# Designing an antibody Fv against a MarR family transcriptional regulator

The target is a MarR family transcriptional regulator: MRSPTDARLAVLRELARDHVGDITTRMVQQLYVSKFGPGDWHDKARQDLAQLTGEGLLICDDTDPGRRVHRFNHAKGGHVHG

The starting Fv, with heavy (HC) and light (LC) chains each numbered sequentially: VH: QVQLQESGPGLVKPSETLSLTCTVSGFSMDSNDWHWVRQAPGKGLEWLGVIYARGATVYNTPFTSRLTISVDTSKNQFSLKLSSVTAADTAVYYCARSFLTYLQHWGQGTLVTVSS VL: EIVLTQSPDFQSVTPKEKVTITCRASQSVSSFLHWYQQKPDQSPKLLIKHASTLVSGIPSRFSGSGSGTDFTLTINSLEAEDAATYYCQQLDLGSVTFGQGTKLEIK

This is the structural model for those sequences.
Amino acid sequence: MRSPTDARLAVLRELARDHVGDITTRMVQQLYVSKFGPGDWHDKARQDLAQLTGEGLLICDDTDPGRRVHRFNHAKGGHVHG
Amino acid sequence: QVQLQESGPGLVKPSETLSLTCTVSGFSMDSNDWHWVRQAPGKGLEWLGVIYARGATVYNTPFTSRLTISVDTSKNQFSLKLSSVTAADTAVYYCARSFLTYLQHWGQGTLVTVSS
Amino acid sequence: EIVLTQSPDFQSVTPKEKVTITCRASQSVSSFLHWYQQKPDQSPKLLIKHASTLVSGIPSRFSGSGSGTDFTLTINSLEAEDAATYYCQQLDLGSVTFGQGTKLEIK
């Protein structure tokens, strides 16, 4: 049985490879509500995005003041699932 | 490669329980989400419910009192039971797989007719 | 519950023409809106995921756009094989919703 954190990261990794365009904390919150039900997902979404950015799967773009977005790192895009 | 196949009786009498099984190959049952969707003749797609990889179920509101979805991981199967059926439950029933928010793999569908 | 309303319900179209189908969500679904094609007597087939991402193997004449509540599926040069019913779909709070469908027929 995967831990709750491993389950969230698996879903986020798949979103990161699957989605063309910006990934925001709000999108990840909505995804977690949809997959795991109601809950306070804001901090977990931010934490998980930071985790994947630290792993190199995502690139964080904070050039726009007050707005942080993430996107899949095509240069480092790993072969992860399937 | 990846296949979902519905099976079960094509004819069910009113007031009885409709029971279908979806047999899955090419995916782990406990790493994916498993849906049932139906389509009455000439009508649109109607989502019935899902069993999530972690075992939680969510049913479409009209079906919450009649619908049960379950998984048998050892057989690579998940199932649908819909109790107290009427003619309105006549439809093609599809099983489907998702990991994110879209249903990427679908079974071929099986027609179930509810008739006396 | 989120309601998805498609427009039009039905359209008779001429090959080579551009076709536009819309899907309106009763509440924001961000980009988690997906499109399916269903030909007669077949299972639905995923065409577009996340509003605008074309699924591998789907012809490039199909495209999708939109975010939030208003979404569009476009077929830029319709072919006879595109005669089918098209559905939009979203997932919210664990529940899936389909639009009512848009049937395209060839003139």

All structures and outcomes described here come from computation, not from experiment.

## 1. HC L100W

HC L100, in CDR-H3, lies against target V11, E14, L15 and D18. Replacing it with tryptophan is predicted to be strongly deleterious, so the starting Fv remains the working design. The mutant cannot be placed reliably on the target, probably because an indole is too bulky for this spot on the helix.

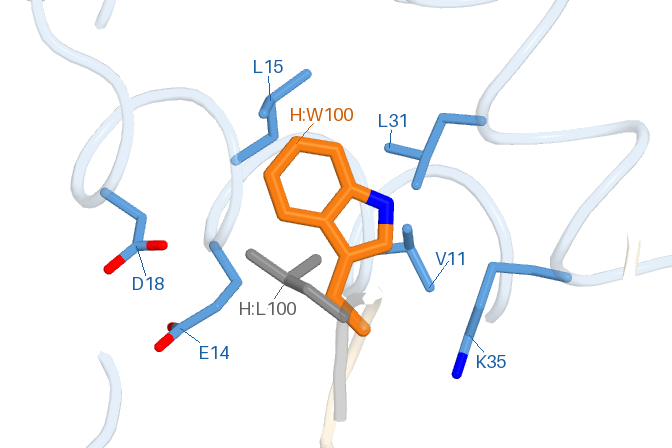
HC L100W overlaid on the earlier pose, with the old side chain gray, the new one orange, and target V11, E14, L15 and D18 blue. Only one of the repeated predictions is pictured each time, with dashes for its possible hydrogen bonds; the description keeps to bonds found in a majority of the models.

## 2. LC L93F

LC L93, in CDR-L3, touches target V33. With phenylalanine here the design ranks about the same, and leucine stays. The ring shifts to target F36, G37 and P38, while HC Y52 loses its hydrogen bond to the backbone of target S34. The gains and losses appear to cancel.

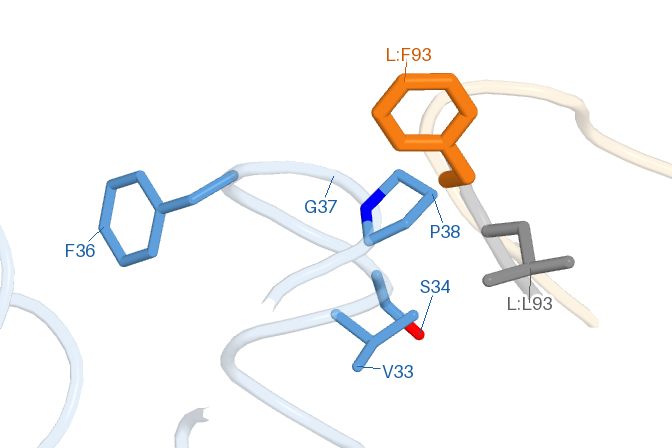
LC L93F beside target V33, F36, G37 and P38.

## 3. LC S31I+D92N

LC S31, in CDR-L1, only grazes target H19, and LC D92, in CDR-L3, only grazes target S34. This mutant ranks far better and becomes the working design.

The isoleucine rests on target H19 and M27, and the asparagine hydrogen-bonds to target Q30. Among other shifts, the HC L100 backbone gains a hydrogen bond to target K35, while HC Y52 loses its bond to target S34. Added nonpolar contact and an amide that can donate as well as accept hydrogen bonds may both help, but their shares cannot be separated.

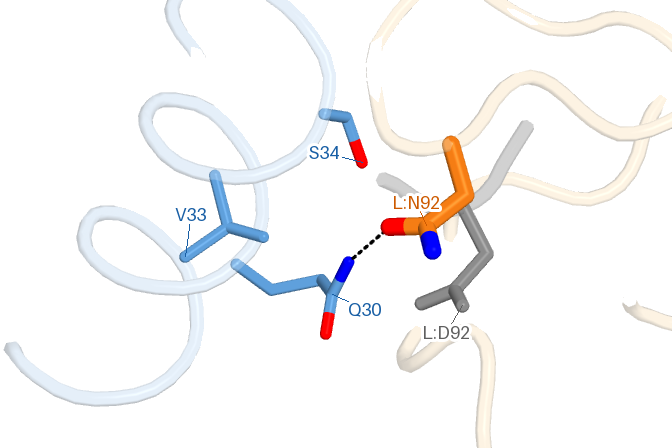
LC D92N with target Q30, V33 and S34.

## 4. LC S30F+F32N

In CDR-L1, LC S30 now touches target Q30, and LC F32 covers target L15, M27, Q30 and L31. The pair is predicted to be strongly deleterious and is dropped. No dependable pose emerges. Exchanging an aromatic ring for a small amide over a largely hydrophobic patch is a likely cause, though the bulk at LC 30 could contribute.

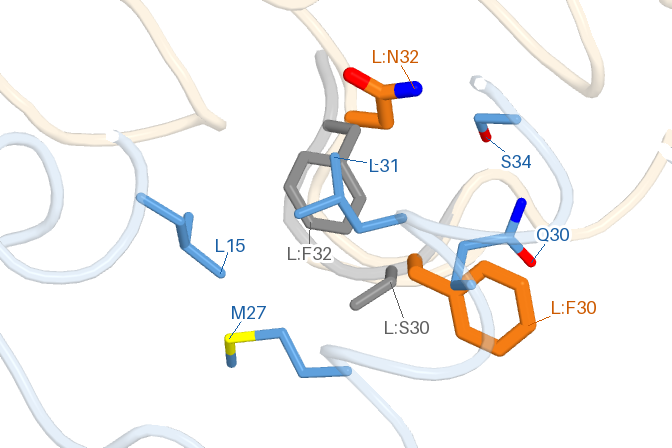
LC S30F+F32N overlaid on the earlier pose, with target L15, M27, Q30 and L31.

## 5. HC Y52W + LC V29H

HC Y52, in CDR-H2, just reaches target K35, and LC V29, in CDR-L1, just reaches target Q30. The mutant ranks worse than the working design. The tryptophan finds no stable contact, and the histidine merely brushes target Q30 and S34. The contacts do not explain the decline, although LC 29 usually points inward to support its loop, a role that may suit histidine poorly.

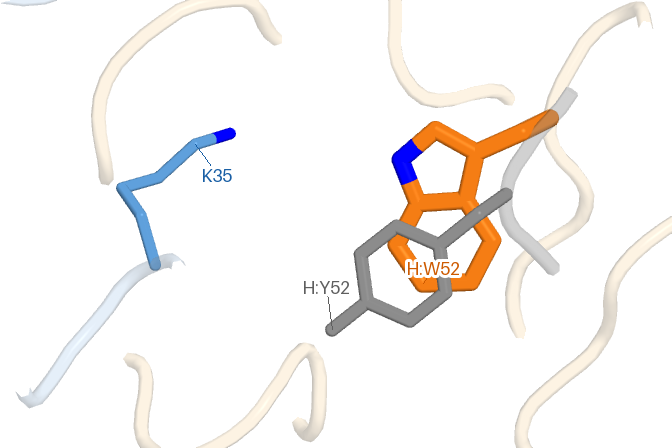
HC Y52W shown with target K35.

## 6. LC S30N+S95R

LC S30 sits against target Q30, whereas LC S95, in CDR-L3, has no consistent target contact. Together the replacements are predicted to be beneficial, and both enter the working design.

The asparagine spans target M27 and Q30, the arginine finds no lasting partner, and HC R54 loses contact with target M1. The longer reach at LC 30 is the most visible explanation, but an indirect effect of the arginine cannot be excluded.

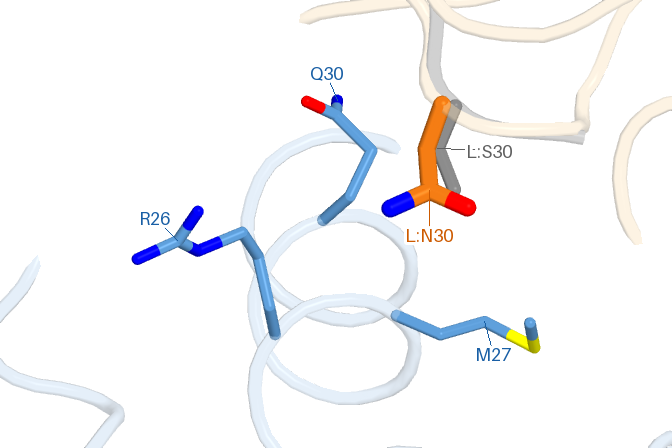
LC S30N near target R26, M27 and Q30.

## 7. LC N30V+F32L

LC N30 contacts target M27 and Q30, which LC F32 also covers along with target L15 and L31. The combination ranks worse and is not kept.

The valine extends its contacts to target R26, and hydrogen bonds appear from LC S28 to target R26 and from LC H50 to target D18 and H19. The leucine, however, misses target L15 and M27. Losing the ring's coverage of that hydrophobic surface plausibly outweighs the polar gains.

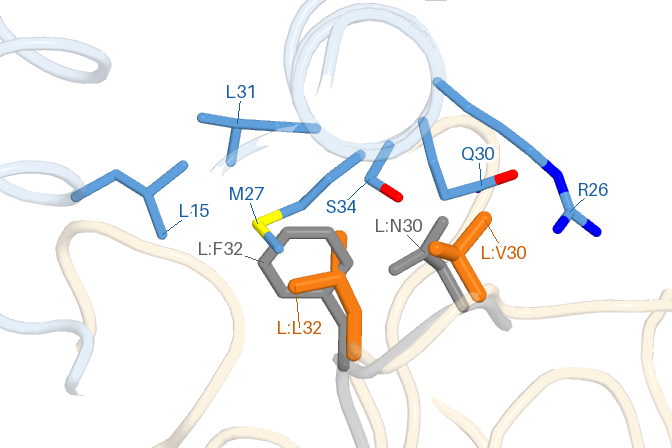
LC N30V+F32L with target L15, R26, M27, Q30 and L31.

## 8. HC L100V

HC L100 now touches target V11, E14 and D18, with its backbone bonded to target K35. Valine is predicted to be deleterious. It keeps the backbone bond but packs only against target E14, and LC N92 loses its hydrogen bond to target Q30. The shorter, β-branched side chain seems to underfill the site, despite new contacts from CDR-L2.

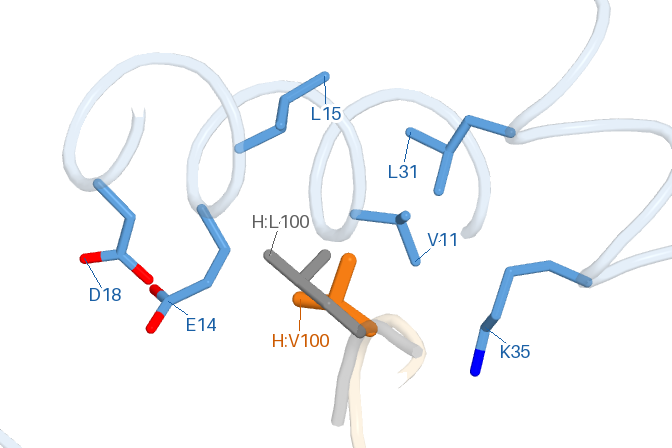
HC L100V among target V11, E14, L15, D18 and K35.

## 9. LC K49P

LC K49 is a framework residue that forms a salt bridge with target D18. The proline mutant ranks far worse. It makes no sustained contact at this position, and HC L100 and Y102 also stop packing against target D18. The lost charge pair is the likely cause, and proline may additionally distort the strand leading into CDR-L2.

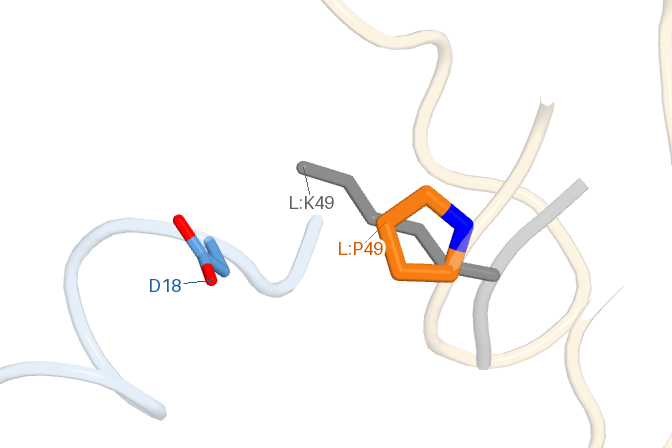
LC K49P shown with target D18.

## 10. HC R97D+F99M

In CDR-H3, HC R97 has no regular target partner, while HC F99 lies on target A10, V11 and E14 and bonds through its backbone to target K35. The replacements are predicted to be neutral and are not carried forward.

Methionine retains only the target E14 contact and the backbone bond. HC L100 meanwhile trades target V11 for L15 and L31, a repacking that may compensate for the missing ring.

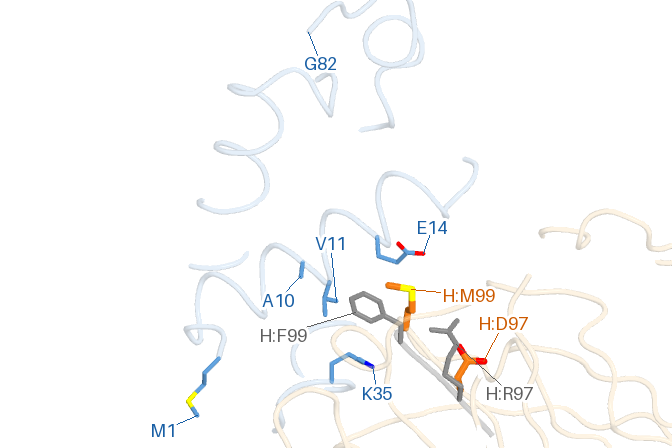
HC R97D+F99M with target A10, V11, E14 and K35.

## 11. LC N30G

LC N30 lies across target M27 and Q30. Removing its side chain makes the design rank worse. Glycine hardly reaches target Q30, and the hydrogen bond from LC N92 to that residue disappears, though HC R54 gains one to the backbone of target R2. Asparagine probably provides useful packing and keeps the loop less flexible.

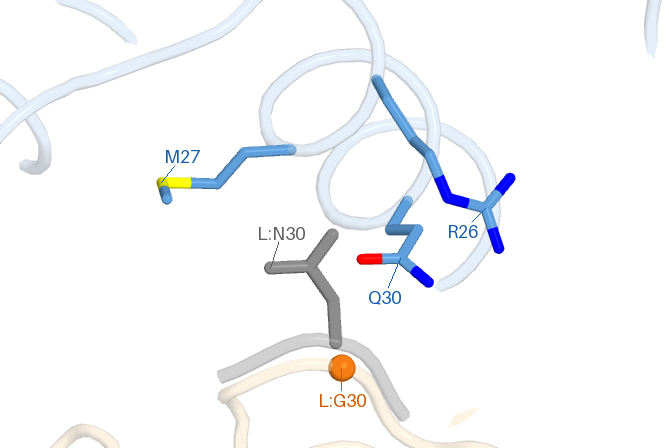
LC N30G near target R26, M27 and Q30.

## 12. HC L100W + LC N30V

HC L100 contacts target V11, E14, D18 and K35, and LC N30 contacts target M27 and Q30. Changing both is predicted to be strongly deleterious. The complex has no trustworthy arrangement, as with the tryptophan alone in mutant 1. That replacement is therefore the likely cause, and little can be learned about the valine.

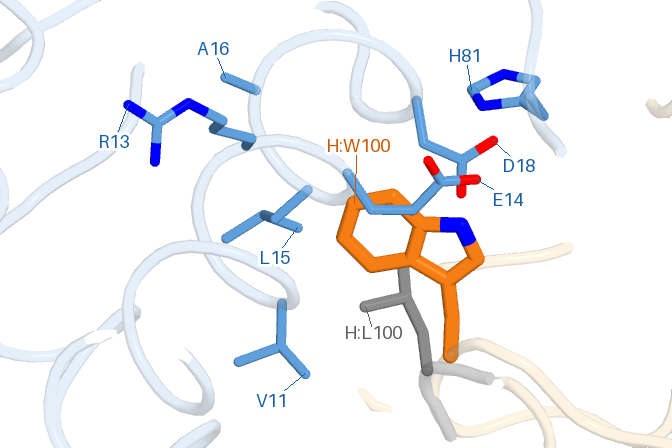
HC L100W overlaid on the earlier pose, with target V11, E14, L15 and D18.

## 13. HC L100W + LC L93D

HC L100 sits on the target surface around V11 and E14, while LC L93 now rests on target V33, G37 and P38. This mutant ranks far worse, and its pose is uncertain. A carboxylate should suit that nonpolar patch poorly, but the tryptophan could account for the whole result.

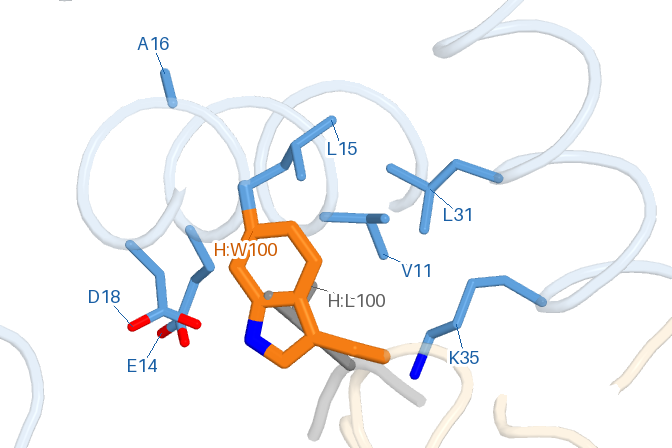
HC L100W with target V11, E14, L15, D18 and K35.

## 14. LC L93H

Here the only change is at LC L93, which meets target V33, G37 and P38 where a helix gives way to a loop. Histidine is predicted to be deleterious. It touches the same residues, so contacts alone give no explanation. Since phenylalanine is tolerated in mutant 2, polarity is a likelier problem than size.

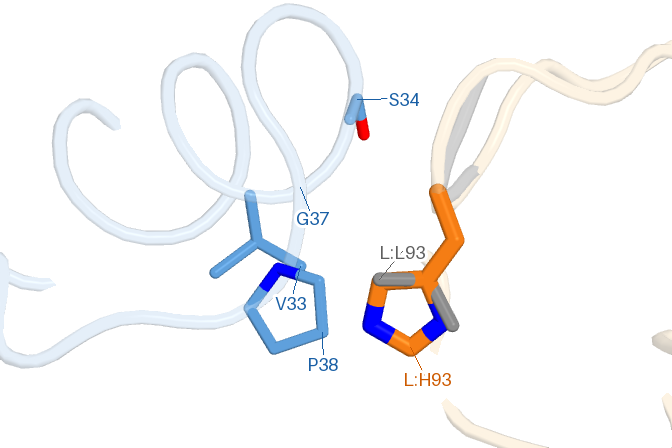
LC L93H beside target V33, S34, G37 and P38.

## 15. HC R54A+R97K

HC R54, in CDR-H2, leans on target F36, and HC R97 makes no persistent contact. The ranking is essentially unchanged, so both arginines stay. Neither new residue engages the target steadily. HC R54 changes partners from one design to another, which fits a peripheral, dispensable contact.

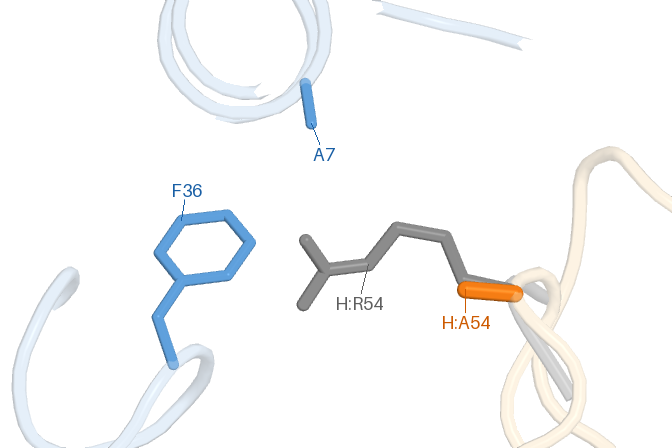
HC R54A with target A7 and F36.

## 16. HC F99W + LC H50S

HC F99 covers target A10, V11 and E14 and bonds to target K35, while LC H50, in CDR-L2, touches target D18 and H19. The mutant ranks worse and is set aside.

Tryptophan keeps only the target E14 contact and, unlike methionine in mutant 10, loses the backbone hydrogen bond. Serine falls out of regular contact altogether. Either loss could be responsible.

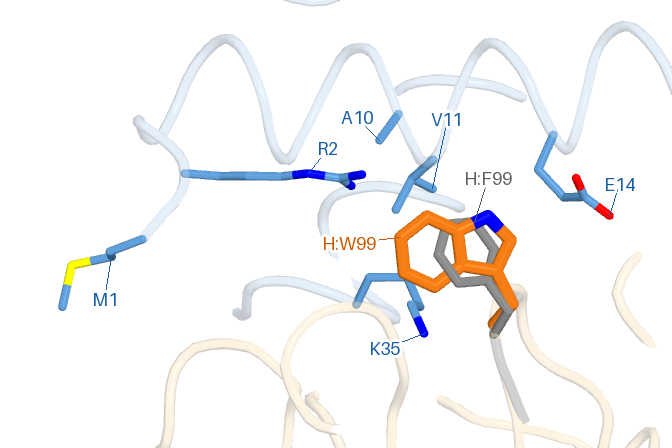
HC F99W with target A10, V11, E14 and K35.

## 17. LC T53V

LC T53, in CDR-L2, makes only glancing contact with target D18 and V20. Valine is predicted to be beneficial and joins the working design.

It settles against target V20, as does LC I31, and both HC L100 and LC H50 gain contact with target L15. Some packing around target D18 and H19 is lost. Exchanging a hydroxyl for a methyl preserves the shape, and probably gives the target's valine a better-matched nonpolar neighbor.

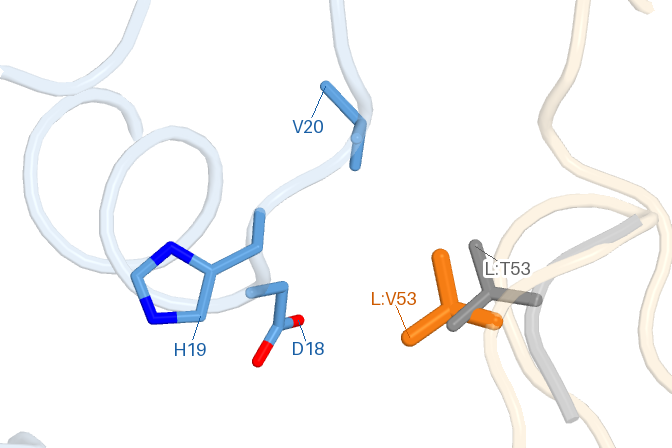
LC T53V beside target D18, H19 and V20.

## The final design

The best design carries LC S30N+S31I+T53V+D92N+S95R and an unchanged HC. It ranks far better than the start, and its interface is predicted with confidence.

Final sequence: VH: QVQLQESGPGLVKPSETLSLTCTVSGFSMDSNDWHWVRQAPGKGLEWLGVIYARGATVYNTPFTSRLTISVDTSKNQFSLKLSSVTAADTAVYYCARSFLTYLQHWGQGTLVTVSS VL: EIVLTQSPDFQSVTPKEKVTITCRASQSVNIFLHWYQQKPDQSPKLLIKHASVLVSGIPSRFSGSGSGTDFTLTINSLEAEDAATYYCQQLNLGRVTFGQGTKLEIK

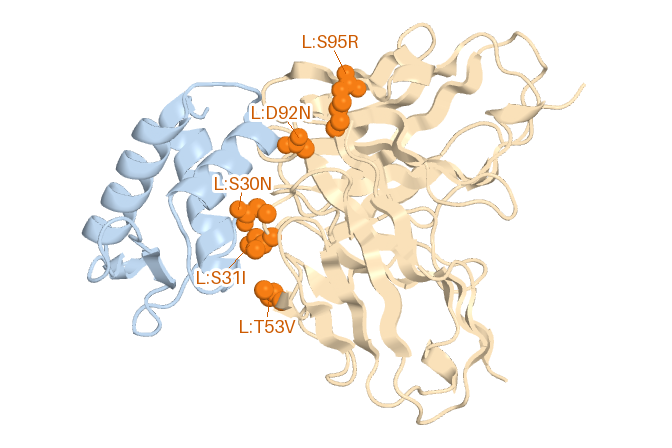
The final complex, with the target pale blue, the binder pale orange and the side chains that differ from the start as orange spheres.

## What this target wants from a binder

The predictions favor well-fitted hydrophobic side chains on the target's helices: leucine at HC 100 against target V11, E14 and L15, and phenylalanine at LC 32 over target L15, M27 and L31, although LC 32 is only ever changed alongside LC 30. Nonpolar residues also suit the edges, with LC V53 on target V20, LC I31 on target V20 and M27, and leucine or phenylalanine at LC 93 near target P38.

The favored polar contacts include the LC K49 salt bridge to target D18 and asparagines at LC 30 and 92 around target Q30. In the modelled complex, target K35 is held by HC D33 and the backbones of HC 99 and 100, and target S34 by CDR-L3, though several of these contacts go untested.

The predictions argue against tryptophan or valine at HC 100, proline at LC 49, glycine at LC 30, histidine at LC 93 and, less certainly, a smaller residue at LC 32. They favor keeping the central contacts intact while making modest replacements at positions that only just reach the target.